Minibinder edits against a 4-fold beta flower domain

The target is a 4-fold beta flower domain-containing protein from Chloroflexota.

Target sequence: MKDDHLCEPIPIYTTLGDWYAMLLFPYIYNTLGEWIAWVTSENQIFDVNGRYVGFLTDEPRILRRRTYDDPIPRQTPPPPPERINTPSLVPLPPMMRELPYGIIDVCDEEPDRLRTIDYSRLKEDID

Starting binder sequence: HILRLRGVEFTVDQLRRSLELIREQYPSTPAVDALLDRLAAMVERGASAEEIEAVFGELLVEINRAQGGPPQSEAFYERWVIRLLRFLQRQVQ

Folding the sequences together gives this model.
Amino acid sequence: MKDDHLCEPIPIYTTLGDWYAMLLFPYIYNTLGEWIAWVTSENQIFDVNGRYVGFLTDEPRILRRRTYDDPIPRQTPPPPPERINTPSLVPLPPMMRELPYGIIDVCDEEPDRLRTIDYSRLKEDID
Amino acid sequence: HILRLRGVEFTVDQLRRSLELIREQYPSTPAVDALLDRLAAMVERGASAEEIEAVFGELLVEINRAQGGPPQSEAFYERWVIRLLRFLQRQVQ
């Protein structure tokens, strides 16, 4: 029906098959509809502070190279978006291809890199 | 009655709804439909978790084939059964 999909985010799954996030370009939200990351037109993904996280694939997934040889500079984040509504039911995940050697799934191995702006500030203050 | 499939717990109703989701969202072929019908009957009869798990494995092989996917190892399907069961359980709670 018309009113239940006014905003149509695309679900992001992990390689393990879990529903992790929602994509509504350029924003990435957690399953509660809170902003946790953003993506460029070149499929580069940055956290809410503008630190590079990885890249977006066609499935989609959030992946990165395991190596740290080529640091990506920070980028200025877009304006923080309003929270979105997320559906109670998302499509079943497609069968994901095996990860190539040297590539990790960020949502599986490093979920802490994708956090809301409030959580990120709190963690820095505690230190 | 609780069925424990690869460490994931389902009631009969949850498993029934899970099979409906699979039929609705994955490609339908005679082979896939036959395995789904077999699973539904096994769930209703109270078949063992081990028997149900085995047929789920066969189902995923046929779903991959129906999607045009390449041949995959037995280990790939074993991992995917666990992934799908966890996802389904969350969906049907």

All structures and binding effects described here were computed rather than measured.

Mutant 1. Ile22Val and Phe87Tyr were made in the starting binder, the initial reference. Ile22 in helix 1 grazed target Leu92, while Phe87 in helix 4 lay against target Tyr13 and Val90 through Pro93. Binding was expected to decrease relative to the reference. The mutant could not be placed with confidence; an added hydroxyl may have suited that largely nonpolar patch poorly, but the edits were not separated.

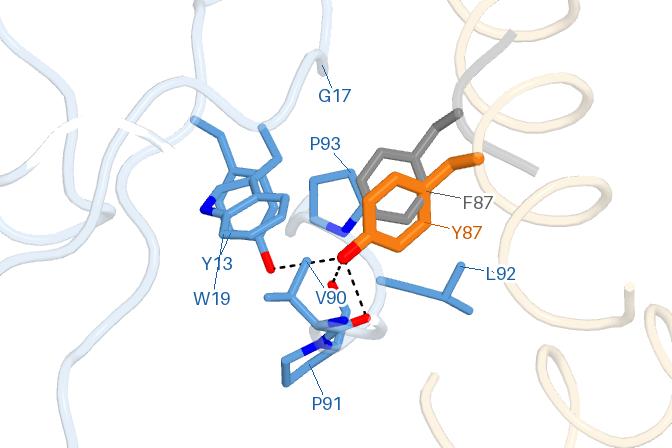
Phe87Tyr near target Tyr13 and Val90 through Pro93, with the old side chain gray, the new one orange and target residues blue. In every panel, a dashed line is a polar contact in that particular model; the description keeps to bonds found in a majority of the models.

Mutant 2. Leu21Phe and Arg90Phe replaced binder residues that only brushed the target, Leu21 at Leu89 and Leu92, and Arg90 at Asp18. The pair presumably made the binder inferior to the reference. No reliable complex emerged, and such marginal contacts offered little explanation.

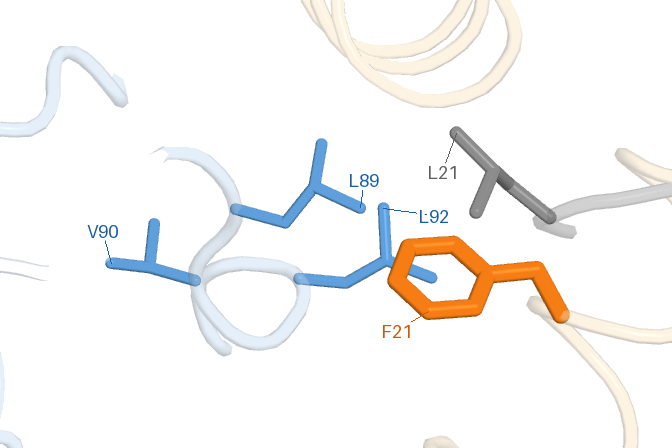
Leu21Phe near target Leu89, Val90 and Leu92.

Mutant 3. Gln67Asn, Arg86His and Phe87Tyr came together. Gln67 in helix 3 skimmed target Met95, Arg86 skimmed target Leu16, and Phe87 covered its nonpolar patch. Compared with the reference, the edits produced looser predicted binding. The pose was uncertain. Tyr87 was shared with mutant 1, making it a suspect, though it had company both times.

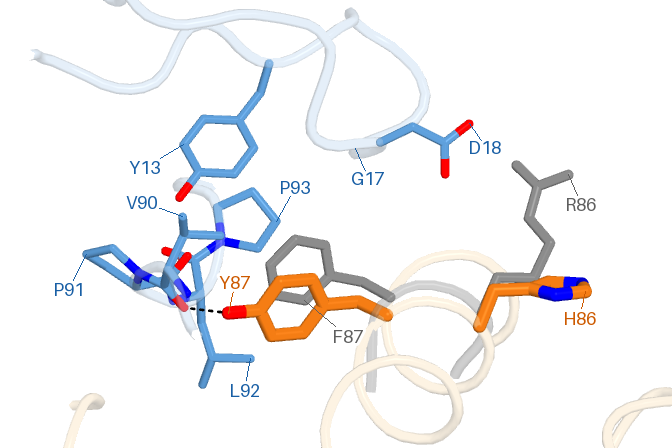
Phe87Tyr and Arg86His near target Tyr13, Asp18 and Val90 through Pro93.

Mutant 4. Ile63Arg and Trp80Tyr changed helices 3 and 4, where Ile63 rested on target Met95 and Trp80 on target Pro94, Met95 and Met96. Per the model, they probably enhanced recognition greatly, and this mutant became the reference. Arg63 hydrogen-bonded to the target's Pro93 backbone and lay along Pro94 and Met95. Tyr80 contacted target Leu16, Gly17 and Met95 and bonded to the Pro93 and Pro94 backbone. Binder Gln67 and Gln72 gained bonds to the target backbone at Met95 and Met96, respectively, while Tyr26 lost its bond to target Pro93 and Phe87 left target Tyr13 and Pro91. A proline-rich loop leaves carbonyls available, so the new donors plausibly helped, though neither edit could be credited alone.

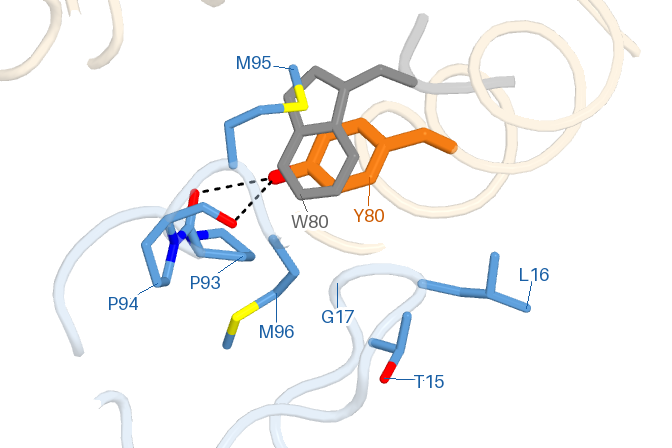
Trp80Tyr near target Leu16, Gly17 and Pro93 through Met96.

Mutant 5. Asp13Glu in helix 1 and Ile82Arg in helix 4 altered binder residues with no persistent target contact. Binding was expected to fall sharply relative to the new reference. No dependable pose was found, and the contacts did not explain the loss.

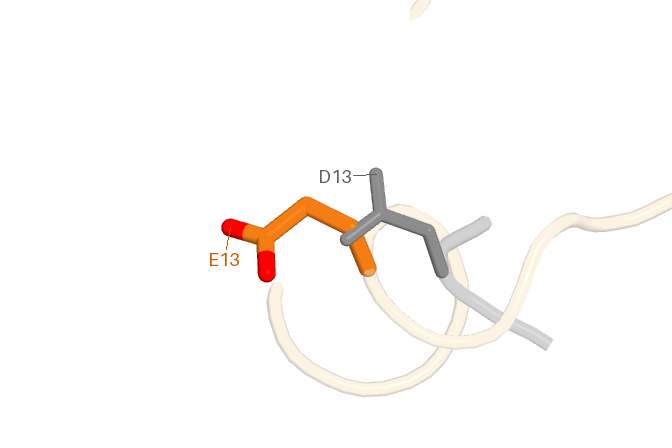
Asp13Glu, with no target residue close enough to be drawn.

Mutant 6. Gln25Asn and Phe76Val shortened two binder side chains. Gln25 touched target Leu92 and hydrogen-bonded to its backbone, while Phe76 lay against target Leu16 and Glu98. The edits presumably left the binder far inferior to the reference. Its placement was unresolved; the amide may have fallen short, or valine may have covered too little surface.

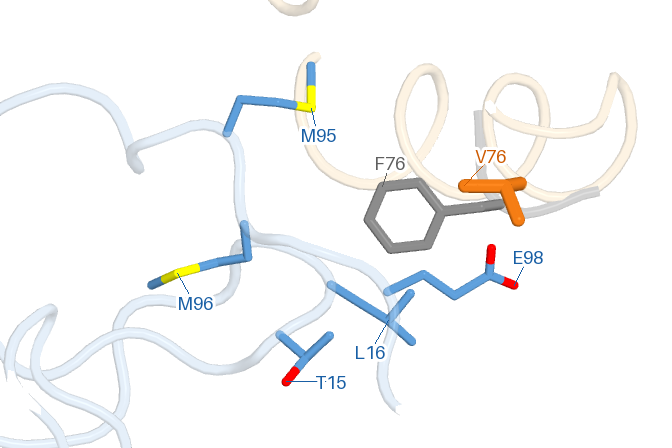
Phe76Val laid onto the reference pose, near target Thr15, Leu16 and Glu98.

Mutant 7. Gln67Lys and Gln91Lys each added positive charge. Binder Gln67 contacted target Met95 and bonded to its backbone, and Gln91 leaned on target Leu89. Predicted binding was much looser than for the reference. Without a trustworthy pose, loss of the Gln67 amide was only a possible cause.

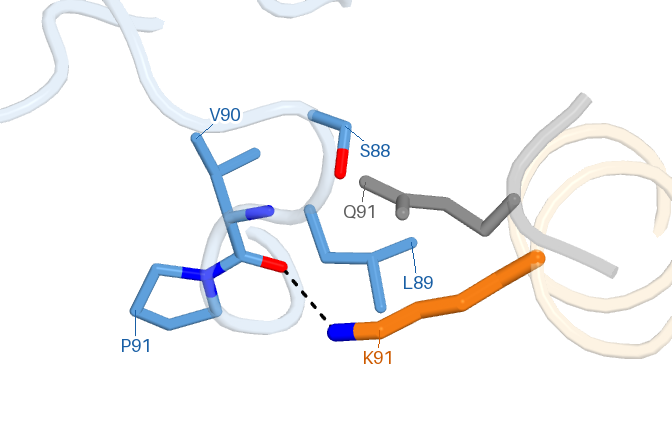
Gln91Lys near target Ser88 through Pro91.

Mutant 8. Leu21Ala and Gln25Asn trimmed helix 1, where Leu21 grazed target Leu92 and Gln25 bonded to its backbone. Per the model, recognition was probably badly impaired. No convincing complex formed. Asn25 had also appeared in mutant 6, suggesting, without isolating the effect, that glutamine's reach mattered.

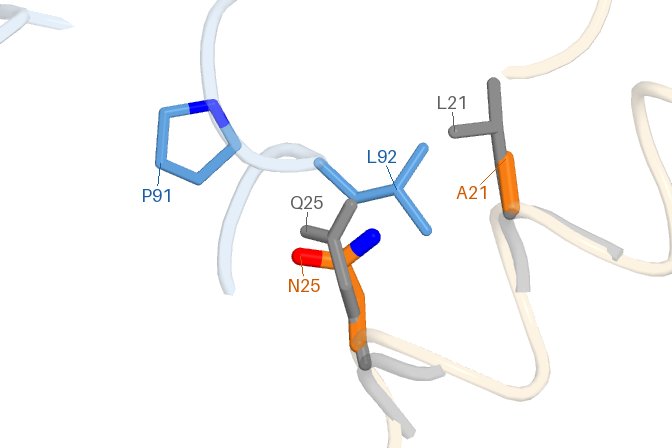
Gln25Asn and Leu21Ala laid onto the reference pose, near target Pro91 and Leu92.

Mutant 9. Phe76Leu and Phe87Ala removed two rings from helix 4. Phe76 met target Leu16 and Glu98, and Phe87 now met target Trp19, Val90, Leu92 and Pro93. Binding was expected to drop steeply below the reference. The mutant had no well-defined pose, perhaps because the smaller side chains left both patches poorly covered.

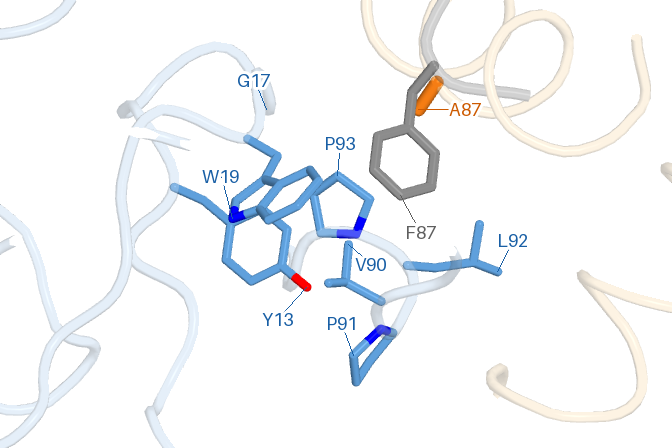
Phe87Ala laid onto the reference pose, near target Trp19, Val90, Leu92 and Pro93.

Mutant 10. Leu88Tyr and Arg90Lys lay late in helix 4, where Leu88 brushed target Leu92 and Arg90 had no lasting target contact. They presumably made the binder much inferior to the reference. The model could not settle on a placement. Tyrosine may have been too bulky, but the contacts gave little evidence.

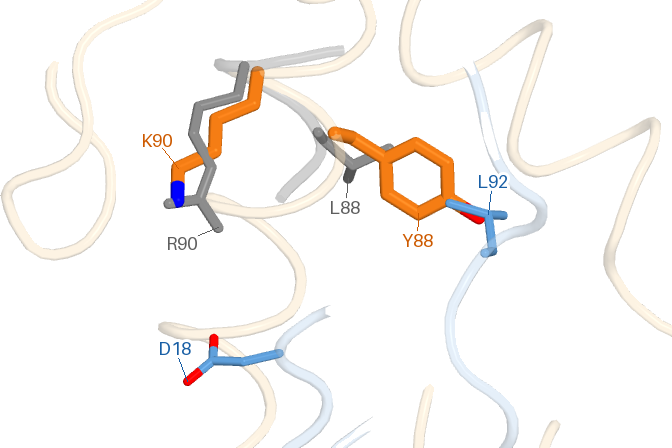
Leu88Tyr and Arg90Lys laid onto the reference pose, near target Asp18 and Leu92.

Mutant 11. Arg90Lys was paired with Gln91Thr; of the old binder residues, only Gln91 steadily touched the target, at Leu89. The pair produced far looser predicted binding than the reference. Thr91 still met target Leu89, Lys90 remained unengaged, and binder Gln67 no longer lay against target Met95. These modest changes did not account for so large a loss.

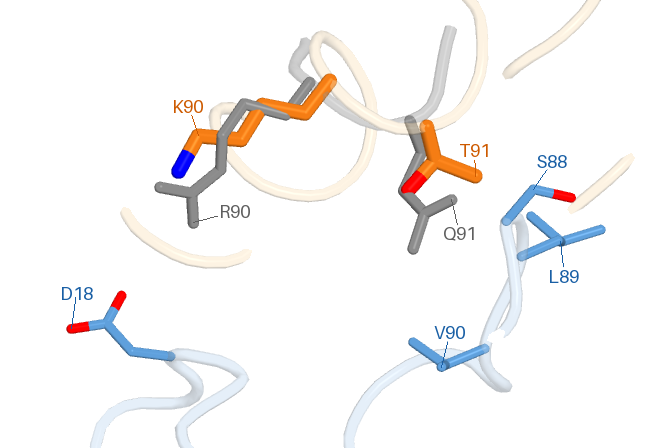
Gln91Thr and Arg90Lys near target Asp18, Leu89 and Val90.

Mutant 12. Gln67Arg and Phe76Lys replaced the binder amide bonded to the target's Met95 backbone and the ring against target Leu16 and Glu98. Per the model, they probably impaired recognition severely. No pose was credible. Although lysine could in principle pair with target Glu98, charge apparently did not make up for the contacts given up.

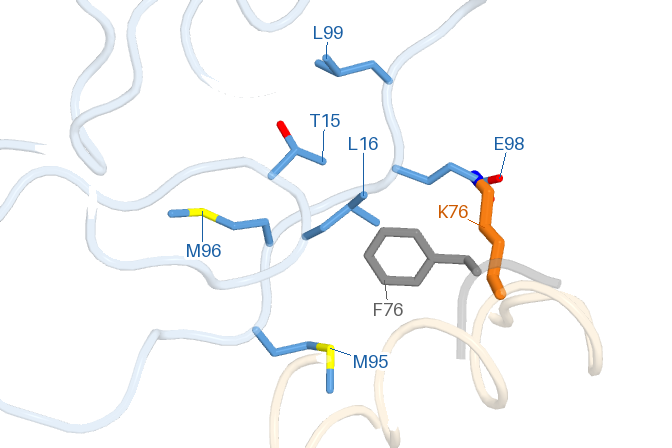
Phe76Lys laid onto the reference pose, near target Leu16, Met95 and Glu98.

Mutant 13. Gln67Lys, Phe87Tyr and Gln91Phe changed the binder's contacts with target Met95, the patch around target Leu92, and target Leu89, respectively. Binding was expected to decrease greatly relative to the reference. The complex was poorly defined. Lys67 and Tyr87 had each featured in earlier losses, so little could be inferred about Phe91.

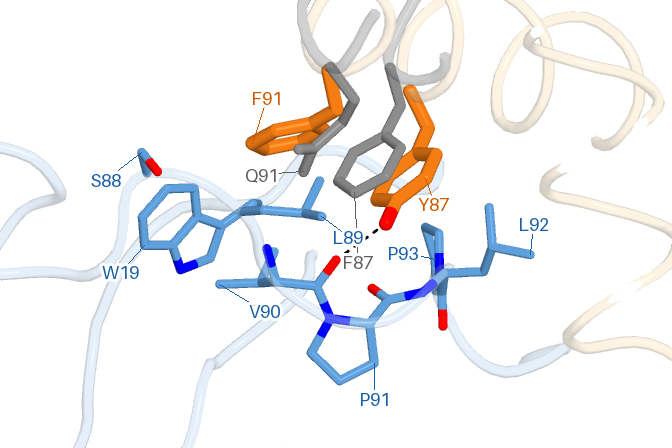
Phe87Tyr and Gln91Phe near target Trp19 and Leu89 through Pro93.

Mutant 14. Pro70Lys, Phe76Ile and Tyr77Lys affected the loop before helix 4 and the helix itself. Pro70 touched target Arg97, Phe76 target Leu16 and Glu98, and Tyr77 target Met95. The result was presumably far inferior to the reference, with no reliable pose. Lost ring surfaces, a looser loop or repulsion from target Arg97 could each have contributed.

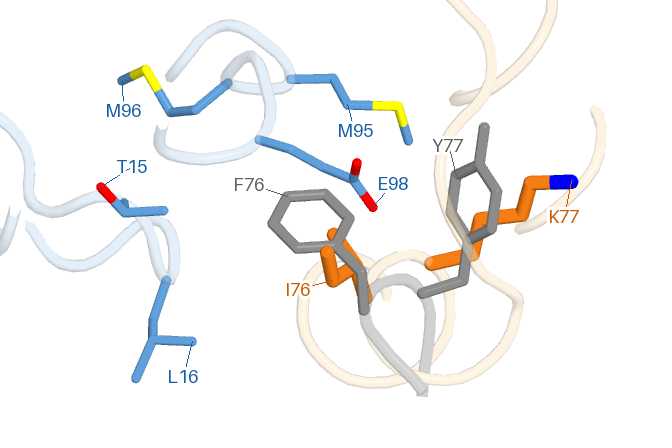
Phe76Ile and Tyr77Lys near target Leu16, Met95 and Glu98.

Mutant 15. Ile22Met and Gln72Tyr replaced a helix 1 residue resting on target Leu92 and a loop residue bonded to the target's Met96 and Glu98 backbone. Predicted binding was much looser than for the reference. Met22 kept its contact, but Tyr72 merely lay against target Met95, without the hydrogen bonds. Binder Gln67 also lost target Met95, and Arg63 lost target Pro94. The ring probably disrupted a polar network along the target loop, though Met22 could not be excluded.

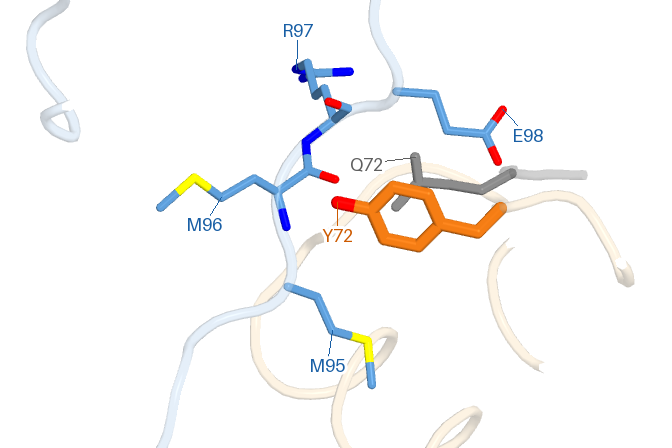
Gln72Tyr near target Met95 through Glu98.

Mutant 16. Val12Ala, Arg63Ile and Phe76Tyr were combined. Binder Val12 had no regular target contact, Arg63 engaged target Pro93 through Met95, and Phe76 met target Leu16 and Glu98. Per the model, recognition probably suffered heavily. No secure placement was obtained. The return to a branched side chain at 63 or the hydroxyl at 76 might have been responsible.

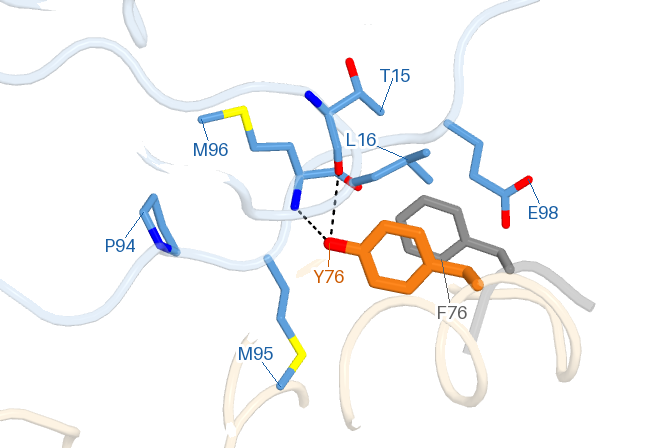
Phe76Tyr near target Thr15, Leu16, Met95 and Glu98.

Mutant 17. Ile22Leu, Arg63Met and Phe87Lys came together. Ile22 rested on target Leu92, Arg63 bonded to the target's Pro93 backbone, and Phe87 covered target Trp19, Val90, Leu92 and Pro93. Binding was expected to increase, and this mutant became the reference. Leu22 made no steady contact, while Met63 lay against target Met95. Lys87 retained target Leu92 and Pro93, bonded to the Leu16 and Gly17 backbone, and formed a salt bridge with Asp18. Binder Tyr26 regained its bond to target Pro93, while Gln25 lost its bond to target Leu92 and Tyr80 its bond to Pro93. Lysine plausibly offered both a nonpolar stem and a charged tip, a combination tyrosine and alanine lacked, although it was not isolated. Arginine at 63 was evidently dispensable here.

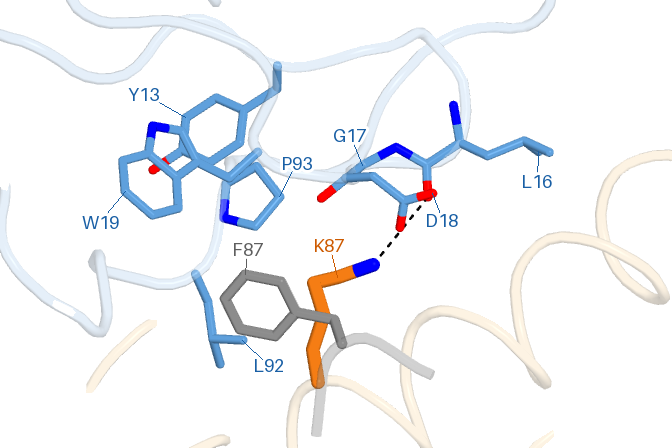
Phe87Lys near target Leu16, Gly17, Asp18, Leu92 and Pro93.

Mutant 18. Arg83Phe and Arg90Asn removed two charges from helix 4. Arg83 lay against target Leu16 and formed a salt bridge with target Asp18, and Arg90 now touched target Leu89. The edits presumably made the binder far inferior to the reference. No firm pose remained; losing the salt bridge was a likely, though unseparated, cause.

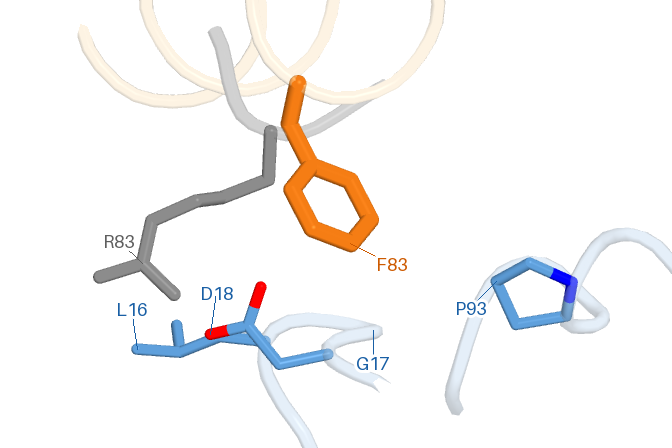
Arg83Phe near target Leu16, Gly17, Asp18 and Pro93.

Mutant 19. Gly69Gln and Gln91Lys changed a loop residue grazing target Arg97 and a helix 4 residue that touched target Leu89 and bonded to the Val90 backbone. Predicted binding was about equivalent, and the reference was retained. Gln69 only skimmed target Met95 through Arg97, while Lys91 preserved glutamine's contacts and added target Leu92. Binder Gln67 reached target Pro94, but Gln72 lost its bond to Met96. Gains and losses may have cancelled. The tolerance of Lys91 here pointed toward Lys67 in mutant 7, although the backgrounds differed.

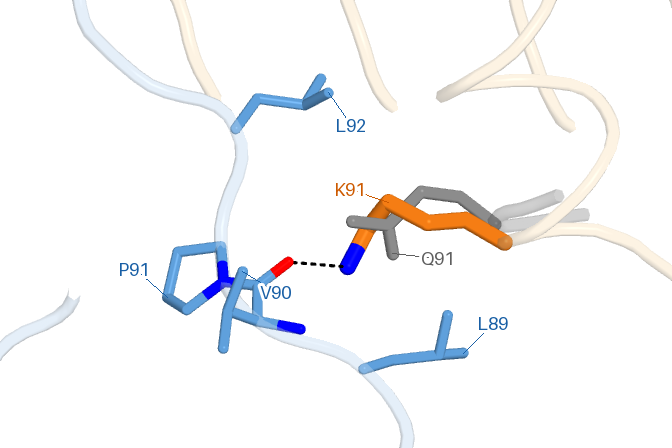
Gln91Lys near target Leu89 through Leu92.

The best design was mutant 17, predicted to bind far better than the start, with a confidently modelled interface. It carried Ile22Leu, Ile63Met, Trp80Tyr and Phe87Lys.

Final binder sequence: HILRLRGVEFTVDQLRRSLELLREQYPSTPAVDALLDRLAAMVERGASAEEIEAVFGELLVEMNRAQGGPPQSEAFYERYVIRLLRKLQRQVQ

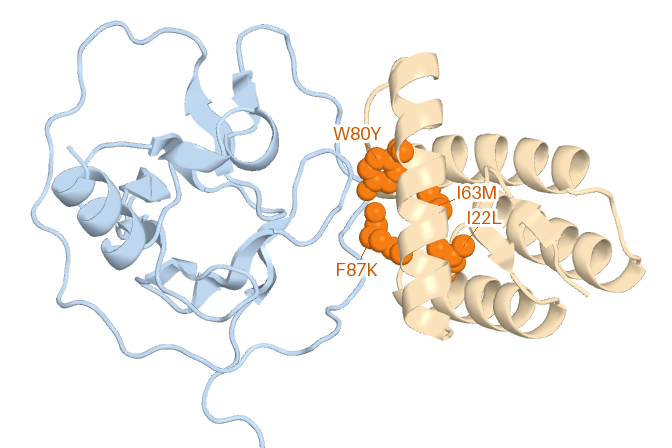
The final complex, with the target pale blue, the binder pale orange and side chains that differ from the start as orange spheres.

The predictions favored a binder that spanned two target loops, Thr15 through Asp18 and Leu89 through Glu98, covering their nonpolar side chains while hydrogen-bonding to their backbone. On the first, they favored long, positive side chains at binder 83 and 87 for target Asp18, and phenylalanine at 76 against target Thr15, Leu16 and Glu98. Tyr80 bridged the loops, touching target Leu16 and Met95 and bonding to the Met96 backbone.

Along the second loop, binder Leu21, Gln25 and Tyr26 surrounded target Leu92, while Leu60 and a long, unbranched residue at 63 met target Met95. Binder Gln67, Gln72 and Ser73 supplied hydrogen bonds from target Met95 to Glu98, and position 91 accepted glutamine or lysine as a donor to the target's Val90 backbone.

The predictions disfavored mutants that shortened binder Gln25 or Gln91, replaced Phe76, Gln67, Gln72 or Arg83, or put tyrosine or alanine at 87. Since every mutant combined edits, these preferences remained inferences rather than isolated effects.